# Designing an antibody Fv against a Traorella RDAC family protein

This site asks one binder to satisfy two kinds of chemistry. A helix presents oily side chains that need covering, while nearby strands and loops mix hydrophobic patches with backbone groups that need well-aimed hydrogen bonds. The target is an RDAC family protein from Traorella, possibly a single domain of it. All structures and binding changes described here are computational predictions, not experimental observations.

Target sequence: MAEINFSHIFDINQLFKKKEIDYSIHLFGGCSSCGAYLICEGETVERKQLEAIMNDYFKEKWLKVHLSDDLSLSVESLLK

Starting Fv: VH: EVQLVESGGGLVQPGGSLRLSCAASEFKLKKYIMSWVRQAPGKGLEWVSVIAARRYIHYADSVKGRFTISRDNSKNTLYLQMNSLRAEDTGVYYCARIKRHKLDYWGQGTLVTVSS VL: DIQMTQSPSSLSASVGDRVTITCQASQDIFLFLNWYQQKPGKAPKLLIFDASDLYTGVPSRFSASGSGTDFTFTISSLQPEDIATYYCHQSGGLPLTFGQGTRLEIK

In silico complex, binder last:
Amino acid sequence: MAEINFSHIFDINQLFKKKEIDYSIHLFGGCSSCGAYLICEGETVERKQLEAIMNDYFKEKWLKVHLSDDLSLSVESLLK
Amino acid sequence: EVQLVESGGGLVQPGGSLRLSCAASEFKLKKYIMSWVRQAPGKGLEWVSVIAARRYIHYADSVKGRFTISRDNSKNTLYLQMNSLRAEDTGVYYCARIKRHKLDYWGQGTLVTVSS
Amino acid sequence: DIQMTQSPSSLSASVGDRVTITCQASQDIFLFLNWYQQKPGKAPKLLIFDASDLYTGVPSRFSASGSGTDFTFTISSLQPEDIATYYCHQSGGLPLTFGQGTRLEIK
């Protein structure tokens, strides 16, 4: 199972901040293997747009994320 | 100005129960992770619990099964139900807002004393 | 759990002195480290977030650096109003954990 770690979380949060996107990404239960979710702290943004921004970052890590309607993330490895 | 005001602290015997409230103004609780943090007299800060959207709820091991965090979005109020209280639960309880991984606003705290 | 160890536990310094406090994490937390100031009888107040970024309204004599496991907090020229206990806090993982605090006093 692919995992998101602290550096991924930090980088996405910085990317959202730089783009003035009022969302932050957080780990479930505080462990990298538990998955992640987004919190909206301001104006809403389309999930597909958020997903595309995150996947531009993650493709260079050989990862892909899917953002559900409850703002939870699932992650898969692009390595086979 | 963002304000968080705790209430509901007091003196309670071991095994007793208490419910803390935290009223928020100038922001909507539902949009943030909210946290309880406590501090025993003369001691450091100890995280107690967090609640976020979609019932993402977590507790410190020391309080699991005894404490319940909740919120009422219509009253913009955070709660901490504390059951089976012990002497080591004595301290000042702060509510705090988490924004982008930082505790940027704290209430004044409410004192809970657990003593026979 | 990620343990945070502050050093020293207390210190006494004169107005104008440079004060340094360290914080060590038991595992790599990248840049998820914040610093808080707590004056007697008051709630903690955020000073520094993301290891080195000053929070709005915080005087420039406060600074911090570090990444991974080793972090440093500095007051460049101690002022009387800086009497407080200072806490580091790892903000990335649950349980959220604080250092034990450093009590700072003026000689």

Numbering runs sequentially along each chain and follows no antibody scheme. Binder residues are marked VH or VL, and unmarked residues belong to the target. Each step was compared with the reference, the best design up to that point.

## 1. VH p.Arg100Phe

With VH p.Arg100Phe in CDR-H3, the Fv was predicted to bind far more weakly. The arginine had rested against Lys17 and hydrogen-bonded to the backbone of Ile21 and Tyr23. Phenylalanine lay against Lys17, Asp22, Ser24 and Glu41 and kept the main-chain bond to Glu41, but its ring could not replace the side-chain bonds. That loss probably outweighed a new salt bridge between VL Asp50 and Lys17.

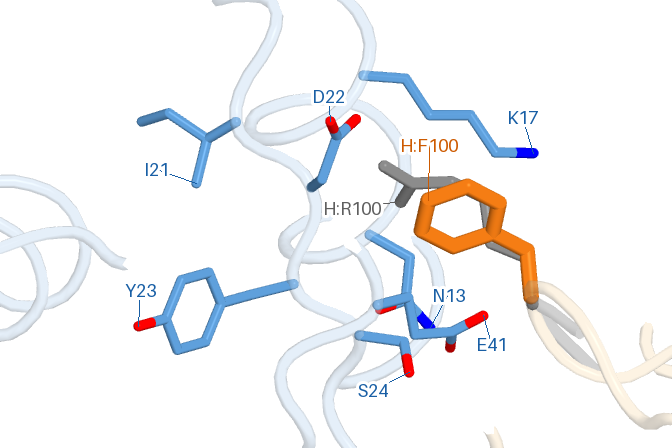
VH p.Arg100Phe near Lys17, Ile21, Tyr23 and Glu41, with the old side chain gray, the new one orange and target residues blue. Here and below, any dashes link polar atoms that lie close in one sampled model; only those that persist from model to model count as bonds in the text.

## 2. VH p.Arg54Asn/p.Tyr56Leu

The CDR-H2 pair VH p.Arg54Asn/p.Tyr56Leu gave a better predicted binder and became the reference. VH Arg54 had only grazed Asp69, whereas the shorter asparagine hydrogen-bonded to the Cys40 backbone and contacted Cys40 and Leu71. At VH 56, leucine covered Tyr37 and Ile39 where tyrosine had covered Phe28 and Tyr37. Backbone bonds also formed from VH Ala53 to Cys40 and from the VL Gln27 side chain to Gly30. The loop may have seated more closely, though neither edit could be credited alone.

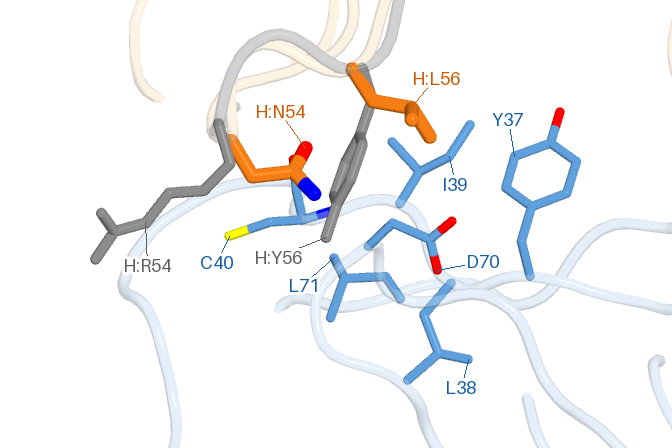
VH p.Arg54Asn/p.Tyr56Leu near Tyr37, Ile39, Cys40 and Leu71, with the old binder laid onto the new pose.

## 3. VL p.Gly93Ile

VL p.Gly93Ile in CDR-L3 was predicted to bind more weakly. Glycine had made only faint contact with Phe6, Leu27 and Gly30, and isoleucine settled against Phe6 and Gly29. Elsewhere, VH His101 gained a hydrogen bond to His26, but VH Ala53 lost its hold on Cys40. In this background, the added bulk may have shifted the Fv at the expense of CDR-H2.

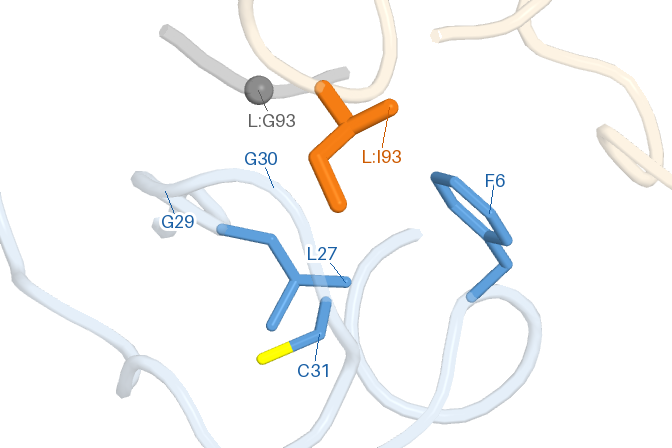
VL p.Gly93Ile beside Phe6, Leu27, Gly29 and Gly30.

## 4. VL p.Gly93Phe

VL p.Gly93Phe made a far poorer predicted binder. The complex could not be modelled reliably, so the new contacts were unknown. A rigid aromatic ring may have been too large for the space beside Phe6 and Leu27.

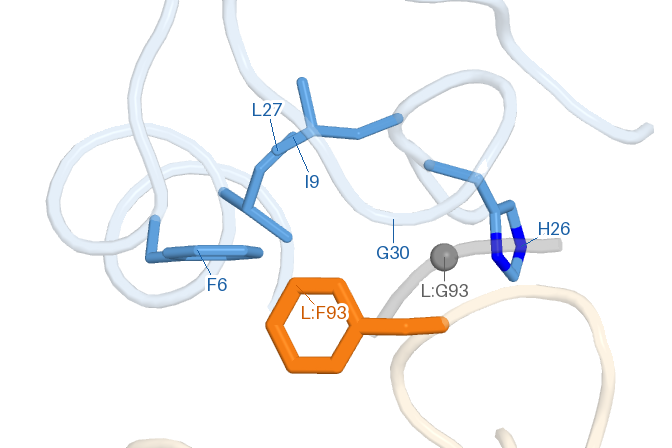
VL p.Gly93Phe with Phe6, Ile9, His26, Leu27 and Gly30.

## 5. VL p.Phe30Leu/p.Leu94Ile

The design carrying VL p.Phe30Leu/p.Leu94Ile was predicted to bind far more weakly, and its placement was uncertain. In CDR-L1, VL Phe30 had covered Phe6, Ser7 and Phe10 on the helix. In CDR-L3, VL Leu94 had touched Tyr37 and made backbone bonds with Leu27, Gly29 and Gly30. Losing the ring, or branching a side chain next to that bonded backbone, could each have been responsible.

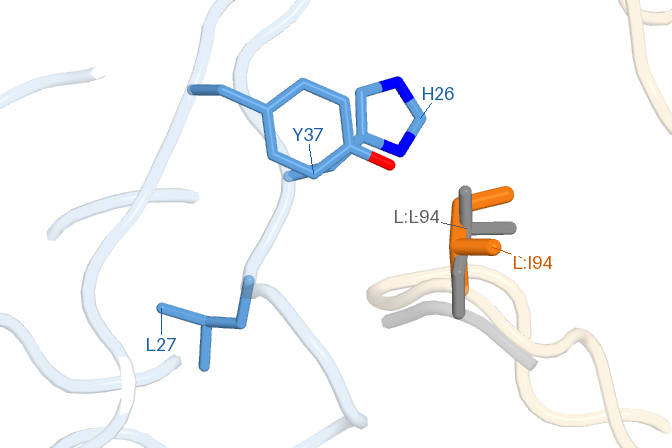
VL p.Leu94Ile near His26, Leu27 and Tyr37, with the variant laid onto the earlier design's pose.

## 6. VL p.Leu94Tyr

After VL p.Leu94Tyr, the Fv was predicted to bind more tightly, and it became the reference. Tyrosine gave up leucine's contact with Tyr37 to lie against His26 and Phe28 and hydrogen-bond to His26. The backbone bonds with Leu27 and Gly29 survived. A ring with a polar tip seemed to suit this partly aromatic, partly polar strand, enough to offset the loss of VH Ala53 and VH Asn54 packing against Cys40.

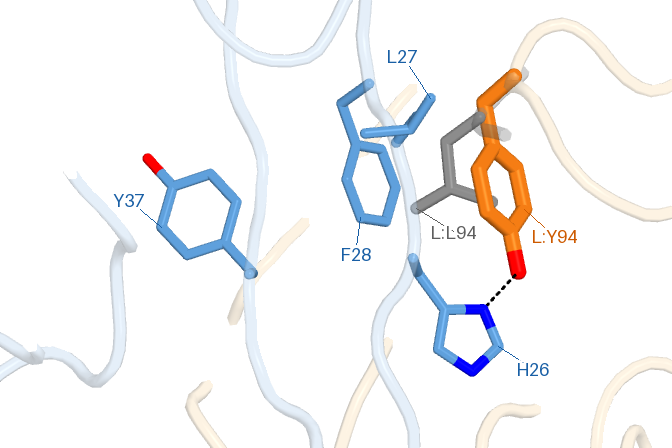
VL p.Leu94Tyr beside His26, Leu27, Phe28 and Tyr37.

## 7. VL p.Ile29Asp/p.Gly93Ala

VL p.Ile29Asp/p.Gly93Ala produced a far poorer predicted binder, with no dependable model of the complex. Both original residues had only brushed Phe6, and VL Gly93 also Leu27. Position 29 usually anchors CDR-L1 in the VL core, so a charge there may have disturbed the loop, although the alanine could not be ruled out.

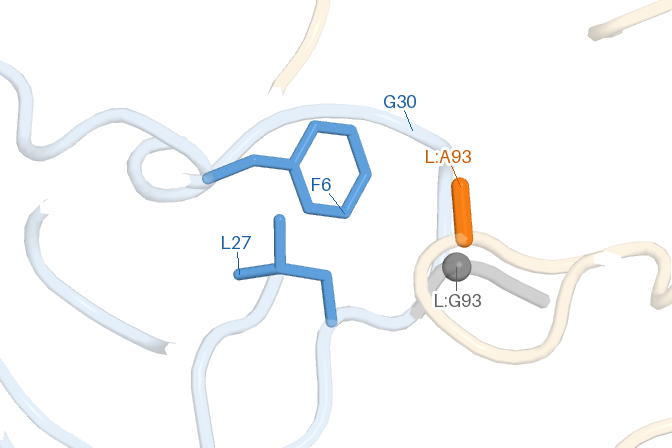
VL p.Gly93Ala near Phe6, Leu27 and Gly30, with the variant laid onto the earlier design's pose.

## 8. VH p.Ile33Leu

VH p.Ile33Leu in CDR-H1 left predicted binding about the same, and the reference stood. Leucine retained the contacts with His26 and Ile39 and added Phe28, while the backbone bonds from VL Gly92 to Leu27 and VL Tyr94 to Gly29 disappeared. Either hydrophobic isomer apparently served this patch.

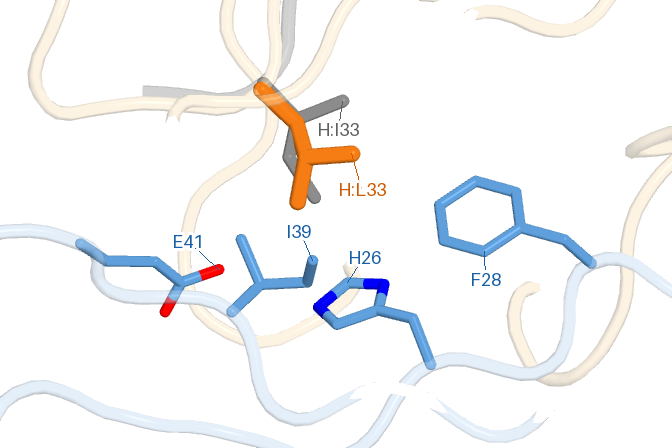
VH p.Ile33Leu with His26, Phe28, Ile39 and Glu41.

## 9. VL p.Ile29Leu

Predicted binding was essentially unchanged by VL p.Ile29Leu, which was not kept. Both side chains only skimmed Phe6, consistent with a position that supports CDR-L1 more than it engages the target.

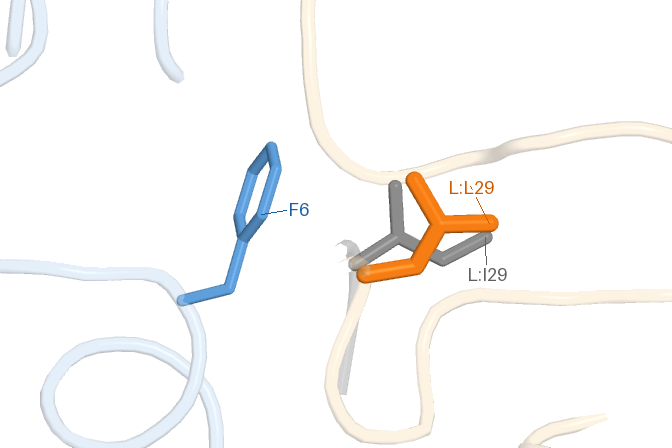
VL p.Ile29Leu near Phe6.

## 10. VL p.Ile29Val/p.Leu31Val

The CDR-L1 edits VL p.Ile29Val/p.Leu31Val gave a poorer predicted binder. VL Val29 remained marginal to Phe6, and VL Val31 touched Phe10 as leucine had. The backbone bond from VL Gly92 to Leu27 was lost, but it had also gone in step 8 without a net cost. The contacts therefore did not explain this result.

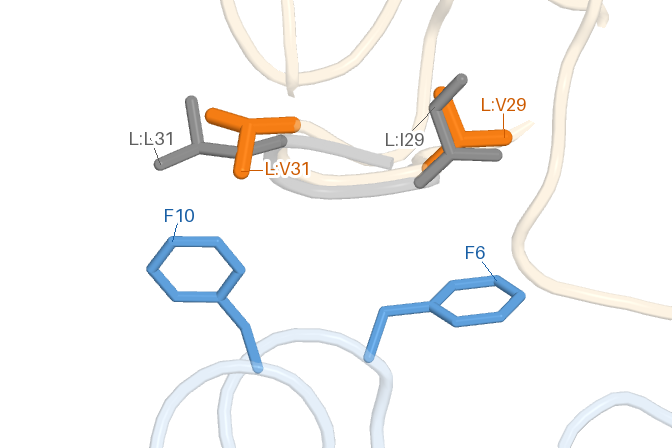
VL p.Ile29Val/p.Leu31Val beside Phe6 and Phe10.

## 11. VH p.Ile33Thr / VL p.Gly93Ser

Together, VH p.Ile33Thr / VL p.Gly93Ser yielded an Fv predicted to bind more weakly. Serine contacted Phe6 and Leu27 and hydrogen-bonded to the backbone of Leu27 and Gly30. The smaller, more polar threonine left His26 and hardly reached Ile39, and VL Tyr94 lost its hydrogen bond to His26. Poorer cover of that patch plausibly outweighed the new bonds, though the edits were not separated.

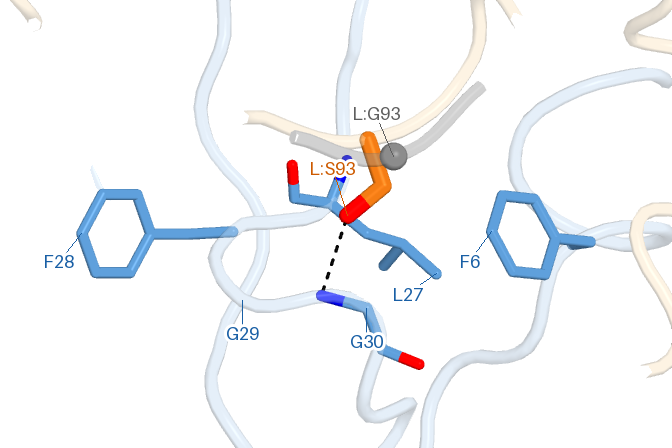
VL p.Gly93Ser with Phe6, Leu27, Phe28, Gly29 and Gly30.

## 12. VL p.Gly92Asn/p.Tyr94Asp

VL p.Gly92Asn/p.Tyr94Asp, both in CDR-L3, was a far poorer predicted binder. Asparagine touched Phe6 but lacked glycine's backbone bond with Leu27. Aspartate lost all of tyrosine's contacts and merely approached Gly29 and Gly30. The loop seemed to have come away from the strand, and a short carboxylate offered little to Phe28.

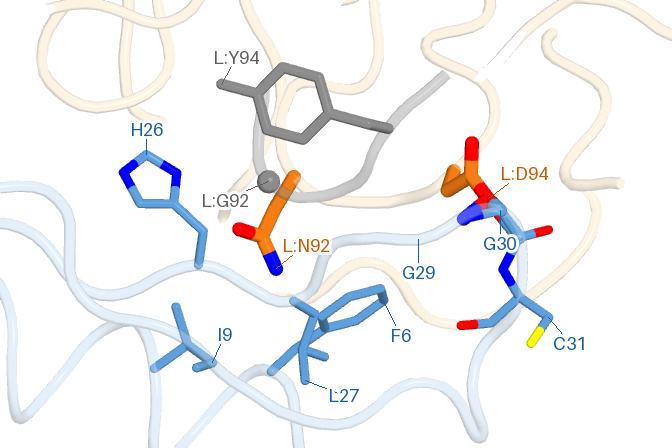
VL p.Gly92Asn/p.Tyr94Asp near Phe6, His26, Leu27, Gly29 and Gly30.

## 13. VH p.Leu56Arg/p.Arg100Lys

With VH p.Leu56Arg/p.Arg100Lys, the design was predicted to bind far more weakly. VH Arg56 kept leucine's contact with Tyr37 and formed a salt bridge with Asp70, but left Phe28. VH Lys100 retained only the main-chain bond to Glu41, losing Lys17, Ile21 and Tyr23. Positive charge alone apparently could not reproduce the bonds of arginine's broad guanidinium group, although both edits may have contributed.

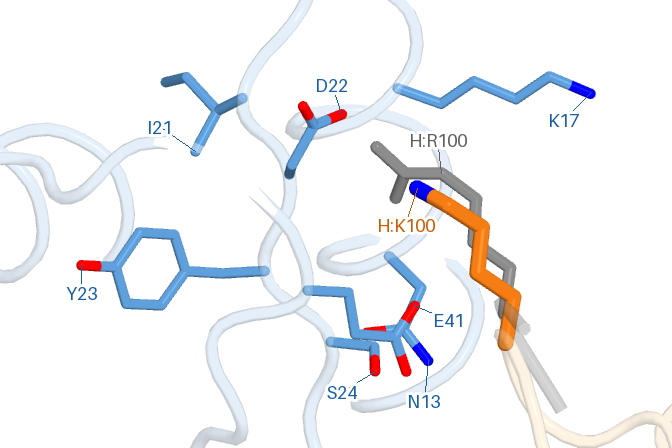
VH p.Arg100Lys with Lys17, Ile21, Tyr23 and Glu41.

## 14. VL p.Tyr94Trp

The VL p.Tyr94Trp variant was predicted to bind more weakly. Tryptophan still met Phe28, but lost His26 and the backbone bonds with Leu27 and Gly29. Aromatic character was evidently insufficient, perhaps because the wider ring held the loop off the strand.

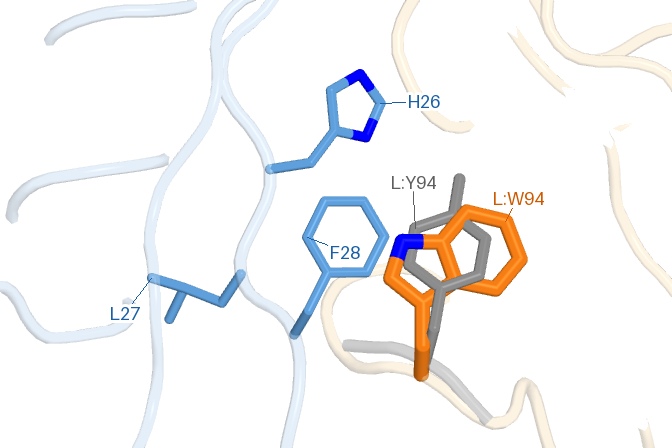
VL p.Tyr94Trp beside His26, Leu27 and Phe28.

## 15. VH p.Arg100Tyr / VL p.Gly92Arg

VH p.Arg100Tyr / VL p.Gly92Arg made a far poorer predicted binder whose position on the target was unresolved. The edits removed the side chain that bonded to Ile21 and Tyr23 and added bulk where VL Gly92 paired with the Leu27 backbone. The result agreed with the other VH 100 replacements, but either edit could have caused it.

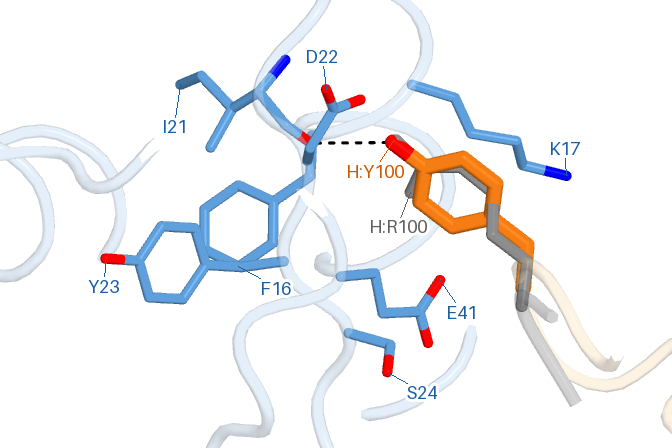
VH p.Arg100Tyr near Lys17, Ile21, Tyr23 and Glu41.

## 16. VH p.Tyr32Asp / VL p.Gly93Ile

The combination VH p.Tyr32Asp / VL p.Gly93Ile was predicted to bind more tightly and became the reference. In CDR-H1, aspartate was as marginal to Glu41 as tyrosine had been, but VH Lys31 now rested against Gly42 and VH Lys99 hydrogen-bonded to the Glu41 backbone. VL Ile93 fitted against Phe6, Leu27, Phe28 and Gly29, while VL Ile2 left Phe6 and VL Gly92 lost its bond to Leu27.

The same isoleucine had been unfavorable in step 3, where it reached neither Leu27 nor Phe28. VL Tyr94, VH Asp32 or both may have let it seat differently, and no variant distinguished these possibilities.

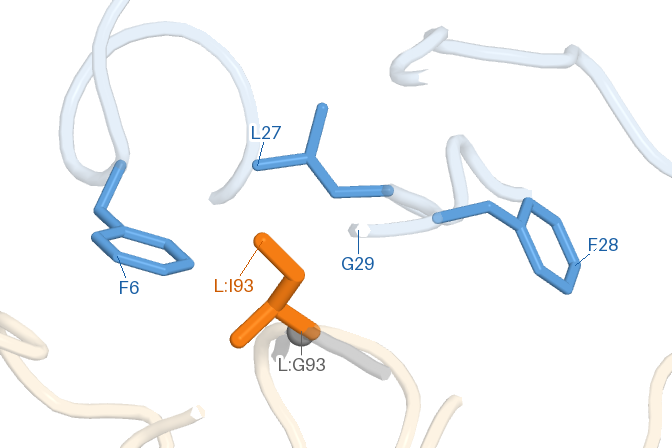
VL p.Gly93Ile with Phe6, Leu27, Phe28 and Gly29.

## The resulting design

The best design carried VH p.Tyr32Asp/p.Arg54Asn/p.Tyr56Leu and VL p.Gly93Ile/p.Leu94Tyr. It was predicted to bind far more tightly than the starting Fv, with a confidently modelled interface.

Final Fv: VH: EVQLVESGGGLVQPGGSLRLSCAASEFKLKKDIMSWVRQAPGKGLEWVSVIAANRLIHYADSVKGRFTISRDNSKNTLYLQMNSLRAEDTGVYYCARIKRHKLDYWGQGTLVTVSS VL: DIQMTQSPSSLSASVGDRVTITCQASQDIFLFLNWYQQKPGKAPKLLIFDASDLYTGVPSRFSASGSGTDFTFTISSLQPEDIATYYCHQSGIYPLTFGQGTRLEIK

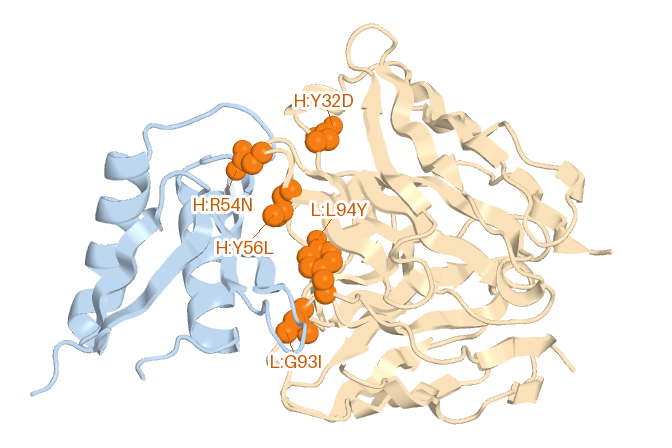
The whole final complex, with the target pale blue, the binder pale orange and side chains that differ from the start as orange spheres.

## What this target wants from a binder

The predictions favored arginine at VH 100, bonding to the backbone of Ile21 and Tyr23, and tyrosine at VL 94, engaging His26 and Phe28 while its main chain paired with Leu27 and Gly29. Beside them, VH His101 bonded to Asn13 and Ile25, and VH Lys31 and VH Lys99 held Glu41 to Glu43, though these residues were never varied.

Hydrophobic cover made up most of the rest. The favored design placed VL Phe30, VL Leu31 and VL Phe32 over the helix face around Phe6 and Phe10, and VH Leu56 over Phe28, Tyr37 and Ile39. Isoleucine or leucine suited both VH 33 and VL 29. Isoleucine at VL 93 was favored only alongside VL Tyr94 and VH Asp32.

The predictions argued against replacing VH Arg100, and against phenylalanine at VL 93 or tryptophan at VL 94. With less certainty, because the edits came in pairs, they also disfavored a side chain at VL 92, smaller residues at VL 30 or VL 31, threonine at VH 33, and charge at VL 29, VL 94 or VH 56.